Engineer: The target is the cell division protein ZapA from Cyclobacteriaceae: MDVFEILAELERREEQIEIKLKKILEANLNPFPGERIQKAKLLLKLIYEFKKHIQADEFIQAGMKLRDLEIEGLMILVEKSPSLK

The starting antibody Fv, numbered sequentially along each chain, is: VH: EVQLLESGGGLVQPGGSLRLSCAASGFTVDEYEMSWVRQAPGKGLEWVSSIGRVDFLIYYADSVKGRFTISRDNSKNTLYLQMNSLRAEDTAVYYCARGSRPRPSRGSPLGVWGQGTTVTVSS VL: QAVLTQPASLSASPGASASLTCTLRSGINVYYFYIYWYQQKPGSPPQYLLRYQSDSDKQQGSGVPSRFSGSKDASANAGILLISGLQSEDEADYYCMIRNSYDGVFGGGTKLTVL

The predicted pose of the binder on its target:
């Protein structure tokens, strides 16, 4: 995947995470799903930081954020590694 | 018809507080990104704060962080900006704006604007 | 250093074209940004014009004439708003903006005069 394909996928994932968060909060779940909410916040923060690094041509740091996203369970596509230029 | 109407502006002394309101009609405020943008007299636009569709997705400009709080009340379909520790440089027209649903970015264009409410911070 | 720099003023004749630039500071790359453009007339709120990433990824604001268009100049690290066939009602202030998710920054604005 090239950089713009990675950006497009991450922006789709941002929207999906936000929609899920809205549903979780509206459901008033018991017990309160604090760990799921904190995980979602962390993923959104990592996506924001990845985009910031790409925008600054900081490709090593952007690659580290993709690795952090993978460690936290957000995989972009299993058949390709991200290609940063 | 989609409309935004700001209110709550006025004259306040430095160190004081004001709460701005933005009443929305034609849509529900929790389904869109909502933003505050200000414009000092004779100056350009400055983004102040945004709130996403989920209430804890909140962002502030560095110039207001720690002093201003964005929030909304879905039962009143109203966006708020609580402004504390006001300074002379906070003097501006404050606009409420609604984002749109962009692909591929959640940082959407500010497509709908209110008419603004004026805040004057002067001793 | 301002994040976005716009010339303070620009003049052009009716029927001509105006090219308004929005230059990003050193250290950030226009290639990766959506560039958003707004028009503001005296006494009125801003109005969204368009956004531009590339020719295949752009959006015209509702009711905005096709004579308004966006582009980028990579060598200048700048977004560009082109207004062709200038009309007297195009006399206004023009702001560019960039965002990362929900945060944002505006340029200082350009006052366009149509003479």
């Amino acid at each position: 995947m090239d950089v713009f394909e990675i950006l497009a996928e991450l922006e789709r994932r941002e929207e999906q995470i936000e929609i899920k968060l809205k549903k979780i909060l509206e459901a008033n779940l018991n017990p309160f799903p604090g760990e799921r909410i904190q995980k979602a916040k962390l993923l959104l923060k990592l996506i924001y930081e990845f985009k910031k690094h790409i925008q600054a041509d900081e490709f090593i740091q952007a690659g580290m954020k993709l690795r952090d996203l993978e460690i936290e369970g957000l995989m972009i596509l299993v058949e390709k590694s991200p290609s940063l230029k | 018809e989609v409309q935004l109407l700001e209110s709550g502006g006025g004259l306040v002394q430095p160190g004081g507080s004001l709460r701005l309101s933005c009443a929305a009609s034609g849509f529900t405020v929790d389904e869109y990104e909502m933003s505050w943008v200000r414009q000092a007299p004779g100056k350009g636009l400055e983004w102040v704060s945004s709130i996403g569709r989920v209430d804890f997705l909140i962002y502030y400009a560095d110039s207001v962080k720690g002093r201003f709080t964005i929030s909304r009340d879905n039962s009143k379909n109203t966006l708020y900006l609580q402004m504390n520790s006001l300074r002379a440089e906070d003097t501006a027209v404050y606009y409420c704006a609604r984002g749109s649903r962009p692909r591929p970015s959640r940082g959407s264009p500010l497509g709908v604007w209110g008419q603004g409410t004026t805040v004057t911070v002067s001793s | 250093q301002a994040v976005l720099t716009q010339p303070a003023s620009l003049s052009a004749s009716p029927g001509a074209s105006a090219s308004l630039t929005c230059t990003l500071r050193s250290g950030i790359n226009v290639y990766y940004f959506y560039i958003y453009w707004y028009q503001q007339k005296p006494g009125s709120p801003p109005q969204y014009l368009l956004r531009y990433q590339s020719d295949s990824d752009k959006q015209q604001g509702s009711g905005v004439p096709s004579r308004f268009s966006g582009s980028k100049d990579a060598s200048a690290n700048a977004g560009i708003l082109l207004i062709s066939g200038l009309q007297s009602e195009d006399e206004a202030d023009y702001y560019c903006m960039i965002r990362n998710s929900y945060d944002g920054v505006f340029g200082g604005g350009t006052k366009l005069t149509v003479l």

Analyst: All structures and binding effects here are predictions, not experimental findings.

Engineer: Does VH R53→W + VL Y32→R strengthen the hold on the target?

Analyst: No, predicted binding gets far weaker. VL Y32 nestles against target V3, F4, I54, Q55 and F59, a mostly nonpolar patch that probably suits charged arginine poorly. VH R53 only grazes target E15, I19 and K22. The variant has no reliable pose, so its contacts are unknown, and the starting design remains the reference.

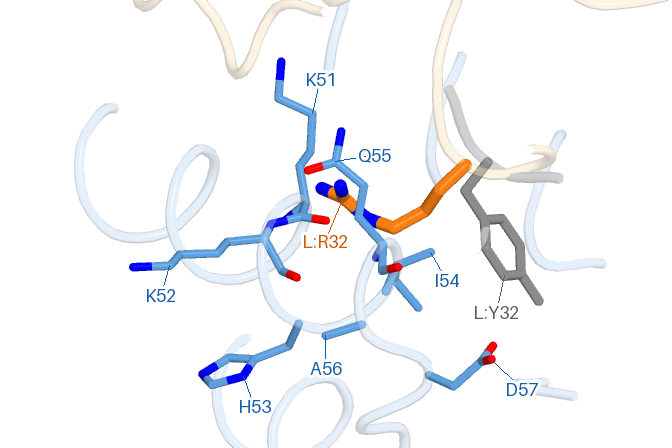
VL Y32→R is overlaid on the earlier pose near target I54 and Q55, with the old side chain gray, the new orange and target residues blue. In every panel, a dashed line is a polar contact in that particular model; a bond that most other predictions lack is treated as absent in the text.

Engineer: Is VL N29→R + VL Y32→K an upgrade?

Analyst: No, a large predicted downgrade, again without a trustworthy pose. In the reference, VL N29 hydrogen-bonds to target D57 and, backbone to backbone, to Q55. Disturbing those bonds or putting lysine on the nonpolar patch could be responsible.

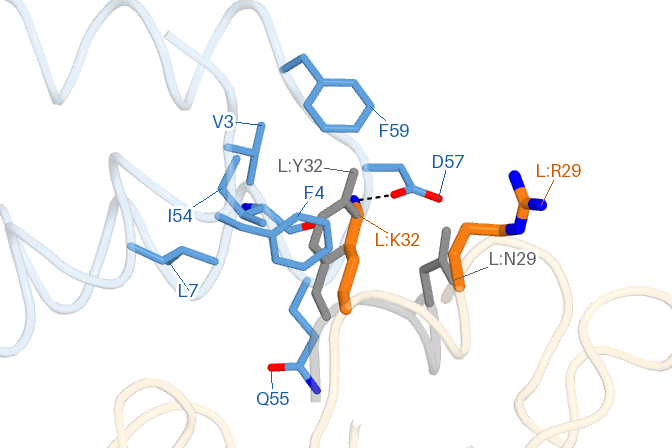
VL N29→R + VL Y32→K is shown with target F4, Q55 and D57.

Engineer: Does the antibody bind better with VH F56→W + VL Y32→V?

Analyst: No, it is predicted to bind far worse. VH F56 lies against target L21, L25, I37 and K41, whereas tryptophan keeps only L21 and K41. The smaller VL V32 touches target L7, I54 and Q55 but misses V3, F4 and F59. Both patches lose coverage, so either swap may matter.

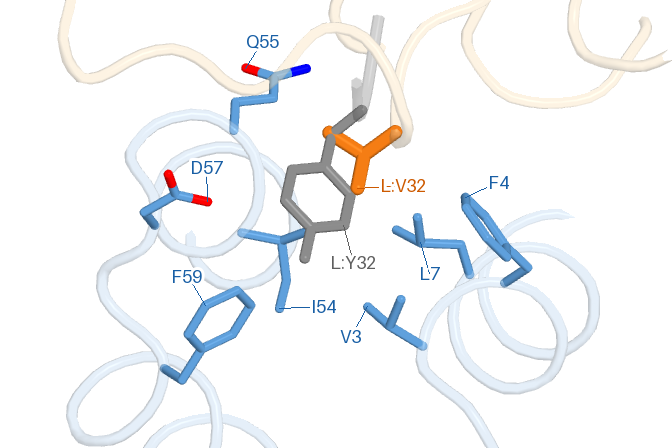
VL Y32→V is shown among target V3, F4, L7, I54 and F59.

Engineer: Does VL Y31→L + VL N100→L strengthen binding?

Analyst: No, modelled binding gets weaker. VL L31 barely reaches target F4, where tyrosine rests. VL L100 trades asparagine's packing and hydrogen bond with target Y48 for contacts with K51, K52 and Q55. Despite some gains elsewhere, VH F56 also slips off target L25 and I37, which may contribute.

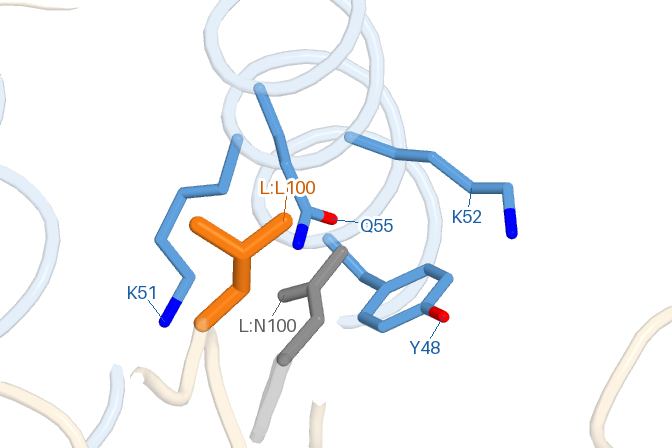
VL N100→L is shown beside target Y48, K51, K52 and Q55.

Engineer: Is VH P102→G + VL Q53→R an upgrade?

Analyst: Yes, a predicted upgrade, and it becomes the reference. Where glutamine skims target F4, VL R53 packs against it and forms a salt bridge with E11. Arginine's long stem and positive tip plausibly suit that pairing. VH G102 only brushes target E18, but replacing a rigid, noncontacting proline may let the loop resettle. VH R53 also gains contacts with target E18 and K22. Neither swap can take sole credit.

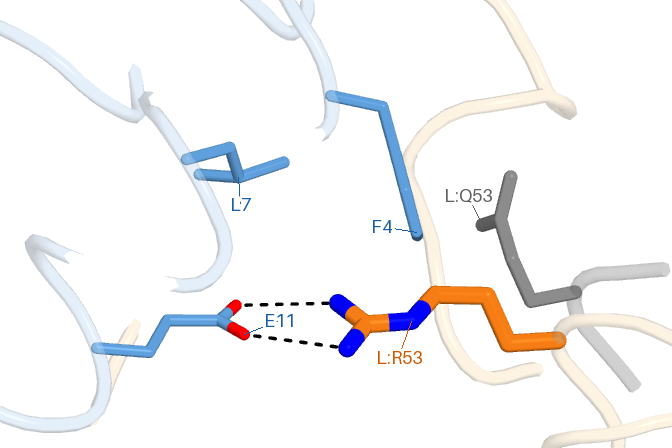
VL Q53→R is shown with target F4, L7 and E11.

Engineer: Does it bind better with VH S105→A + VL Y32→N?

Analyst: No, the prediction is far worse, with no dependable pose. Alanine lacks the hydroxyl of VH S105, which touches target E11 and hydrogen-bonds to E15. Small, polar asparagine is probably a poor substitute for the VL Y32 ring.

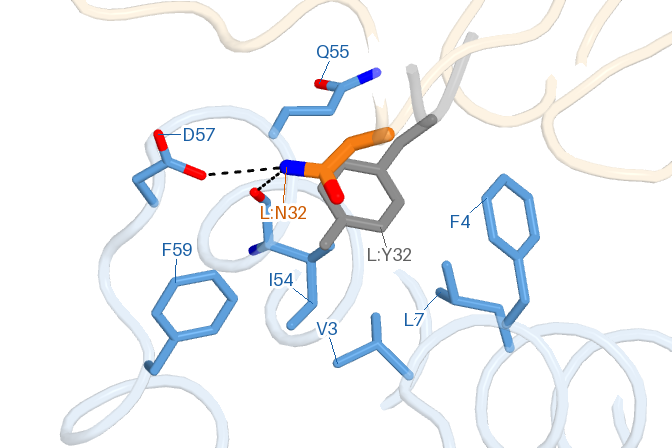
VL Y32→N is shown near target V3, L7, I54 and F59.

Engineer: Does VL G27→A + VL N100→D tighten the hold?

Analyst: No, computed binding gets much weaker. VL position 27 skims target Q55 and A56 either way. VL D100 gains a salt bridge to target K52 but loses the hydrogen bond to the Y48 backbone, plausibly because aspartate's side chain cannot donate one. VH R53 and VL Y102 also lose interactions with target E18.

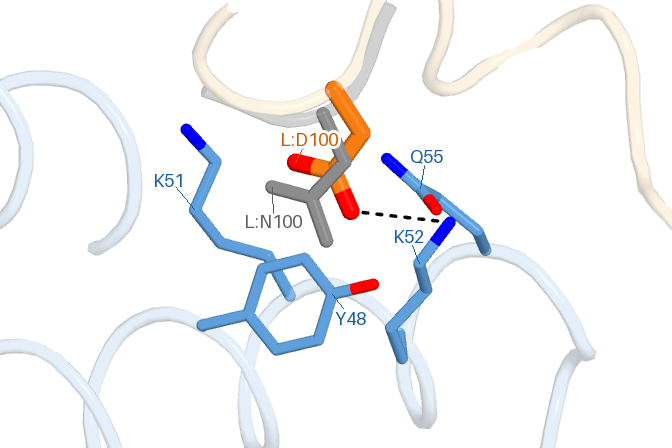
VL N100→D is shown beside target Y48 and K52.

Engineer: Is VL Y31→R + VL S101→D an upgrade?

Analyst: Yes, a modelled upgrade, and both swaps join the reference. VL R31 rests on target F4, which tyrosine by now only grazes. VL D101 stays against target Y48 and exchanges serine's hydrogen bond to E14 for a salt bridge to K51, although E14's like charge is close. VH R53 gains salt bridges to target E15 and E18, so the benefit may be partly indirect.

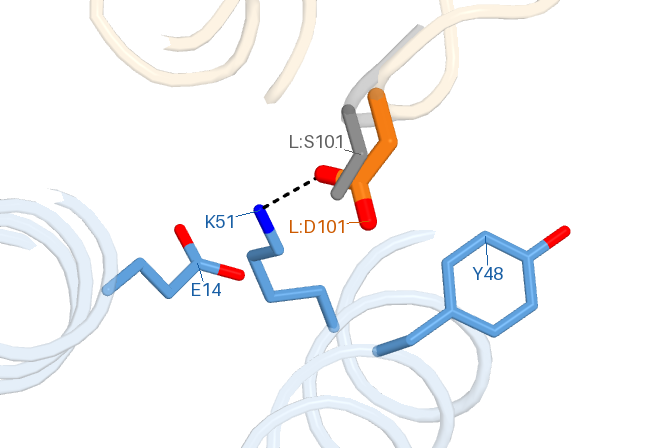
VL S101→D is shown with target E14, Y48 and K51.

Engineer: Does it bind better with VH F56→Y + VL Y102→L?

Analyst: No, predicted binding is far worse. VH Y56 loses target I37, perhaps because its hydroxyl fits that greasy surface badly. VL L102 cannot make tyrosine's hydrogen bond to target E18 and finds no lasting contact. VH R103 also loses its bonds to target E15 and E18.

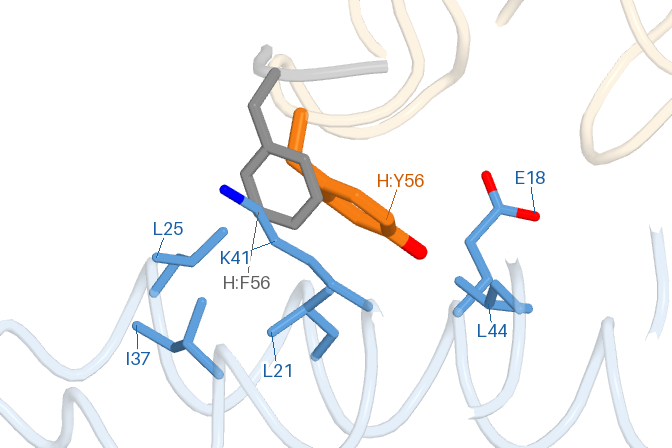
VH F56→Y is shown near target L21, I37 and K41.

Engineer: Does VH R106→K + VL R31→Q strengthen binding?

Analyst: No, binding is expected to weaken. VH K106 keeps the charge but loses arginine's contact with target E11, while VL Q31 still lies against target F4. VH R103 again lets go of target E15 and E18, suggesting a wider disturbance of its loop.

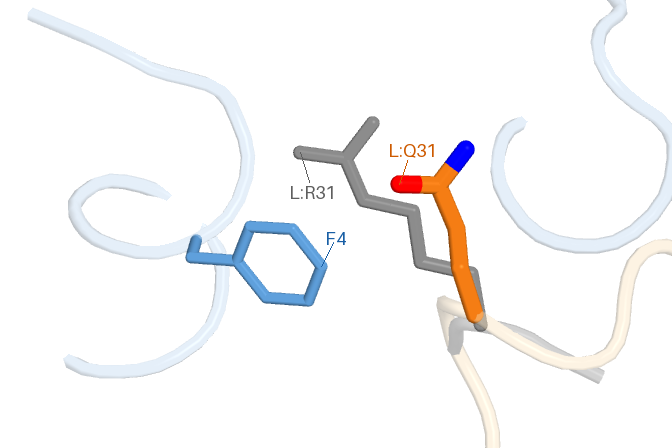
VL R31→Q is shown beside target F4.

Engineer: Is VH F56→Q + VH L57→H an upgrade?

Analyst: No, a steep predicted downgrade. In the reference, VH F56 covers target L21, I37 and K41, and VH L57 leans on target E18. More polar replacements probably sacrifice that packing, though the variant cannot be placed reliably.

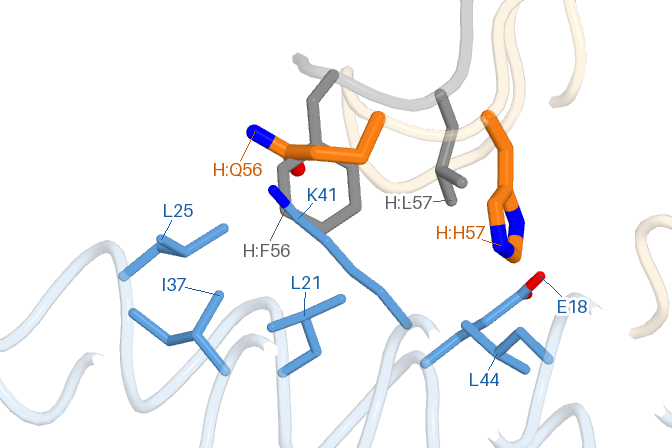
VH F56→Q + VH L57→H is shown with target E18, L21, I37 and K41.

Engineer: Does it bind better with VH R103→E + VH G107→V?

Analyst: Yes, it is predicted to bind better, making this the reference. VH V107 packs against target E11, where glycine makes no stable contact. VH P104, VH R106 and VL R53 add packing on target E11, E14 and L7, respectively. Yet VH E103 merely brushes target E15, giving up arginine's salt bridges to E14 and E18, and VL D101 loses its bridge to target K51. Closer packing may outweigh those losses, but the contacts do not fully explain the gain.

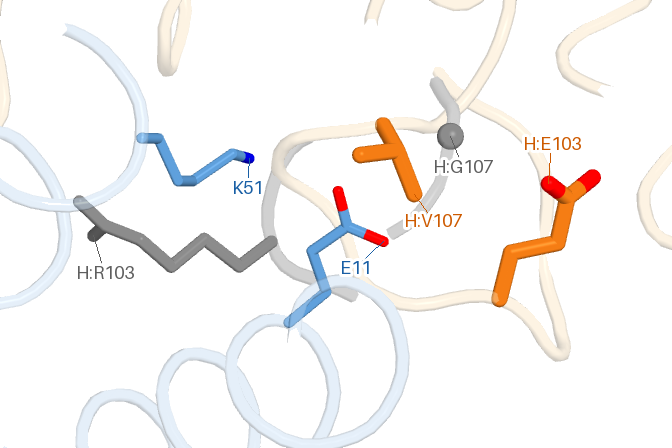
VH R103→E + VH G107→V is shown near target E11 and K51, with the old binder overlaid on the new pose.

Engineer: Does VH V107→Y + VL Y32→V strengthen the hold?

Analyst: No, modelled binding gets weaker. VH Y107 stays on target E11 and adds hydrogen bonds to E14 and K51, but VL V32 again abandons target V3, F4 and F59. The new polar bonds apparently cannot make up for the missing ring.

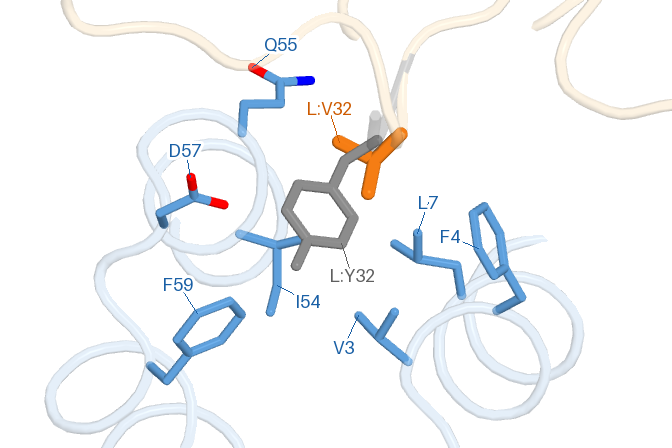
VL Y32→V is shown with target V3, F4, L7 and F59.

Engineer: Is VH D30→S + VH G111→A an upgrade?

Analyst: No, more of a predicted sidegrade, so the reference stands. VH S30 keeps the backbone hydrogen bond to target K22 while shedding both the K22 salt bridge and a likely repulsion from E26, effects that may cancel. VH position 111 makes no lasting target contact either way.

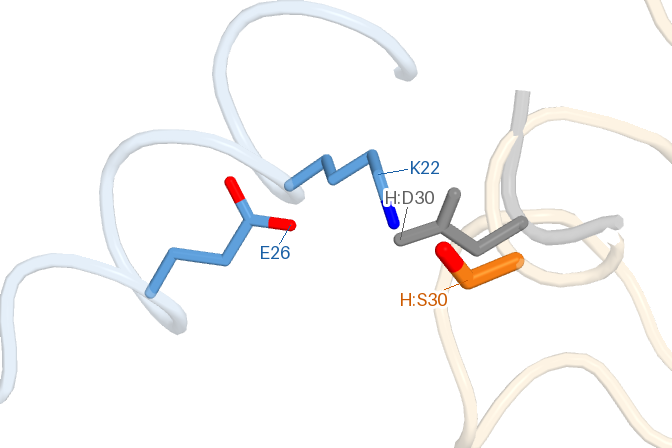
VH D30→S is shown beside target K22 and E26.

Engineer: Does it bind better with VH R106→S + VL N100→Y?

Analyst: No, computed binding is about the same, and neither swap is kept. VH S106 replaces packing on target E14 and a salt bridge to E18 with hydrogen bonds to E14 and K51. VL Y100 trades a hydrogen bond to target Q55 for packing on K52. Neighboring VL residues gain contacts with target Y48 and K52, perhaps balancing the losses.

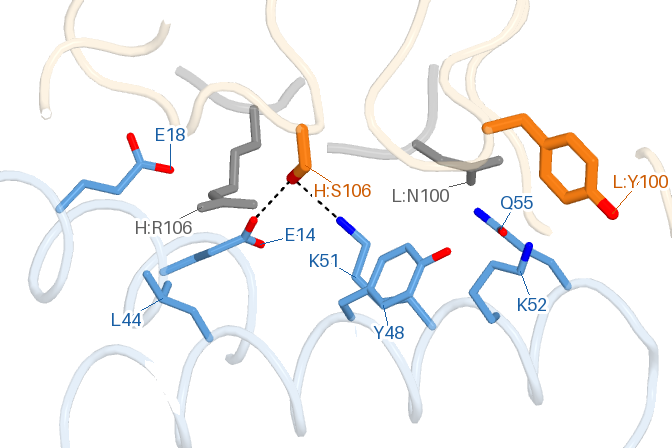
VH R106→S + VL N100→Y is shown with target E14, E18, K51, K52 and Q55.

Engineer: Which design is best overall?

Analyst: The one carrying VH P102→G + VH R103→E + VH G107→V + VL Y31→R + VL Q53→R + VL S101→D. It has a confidently modelled interface and is predicted to bind far better than the start: VH: EVQLLESGGGLVQPGGSLRLSCAASGFTVDEYEMSWVRQAPGKGLEWVSSIGRVDFLIYYADSVKGRFTISRDNSKNTLYLQMNSLRAEDTAVYYCARGSRGEPSRVSPLGVWGQGTTVTVSS VL: QAVLTQPASLSASPGASASLTCTLRSGINVRYFYIYWYQQKPGSPPQYLLRYRSDSDKQQGSGVPSRFSGSKDASANAGILLISGLQSEDEADYYCMIRNDYDGVFGGGTKLTVL

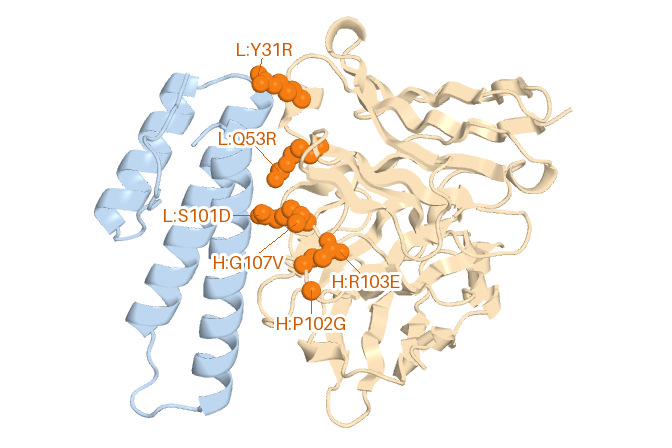
The final complex shows the target pale blue, the binder pale orange and the changed side chains as orange spheres.

Engineer: What does this target want from a binder?

Analyst: The predictions favor two aromatic anchors on its helices: VL Y32 on the patch around target V3, F4, I54 and F59, and VH F56 on target L21, L25 and I37. Every trial replacing either fares worse, even with another aromatic at VH 56, although paired swaps prevent isolating any single effect.

Along the target's acidic stretch of E11, E14, E15 and E18, they favor a mix of charge, hydrogen bonding and packing: arginines at VL 53 and VH 53, hydroxyls at VH 105 and VL 102, and valine at VH 107. They also favor VL R31 against target F4 together with VL D101 against target Y48. VH 30 appears more tolerant, while results at VH 106 and VL 100 vary with the replacement and its context.

They argue against small or charged residues at VL 32, polar ones at VH 56, and judging a design by salt bridges alone, since predicted binding can fall as one forms and rise as others disappear.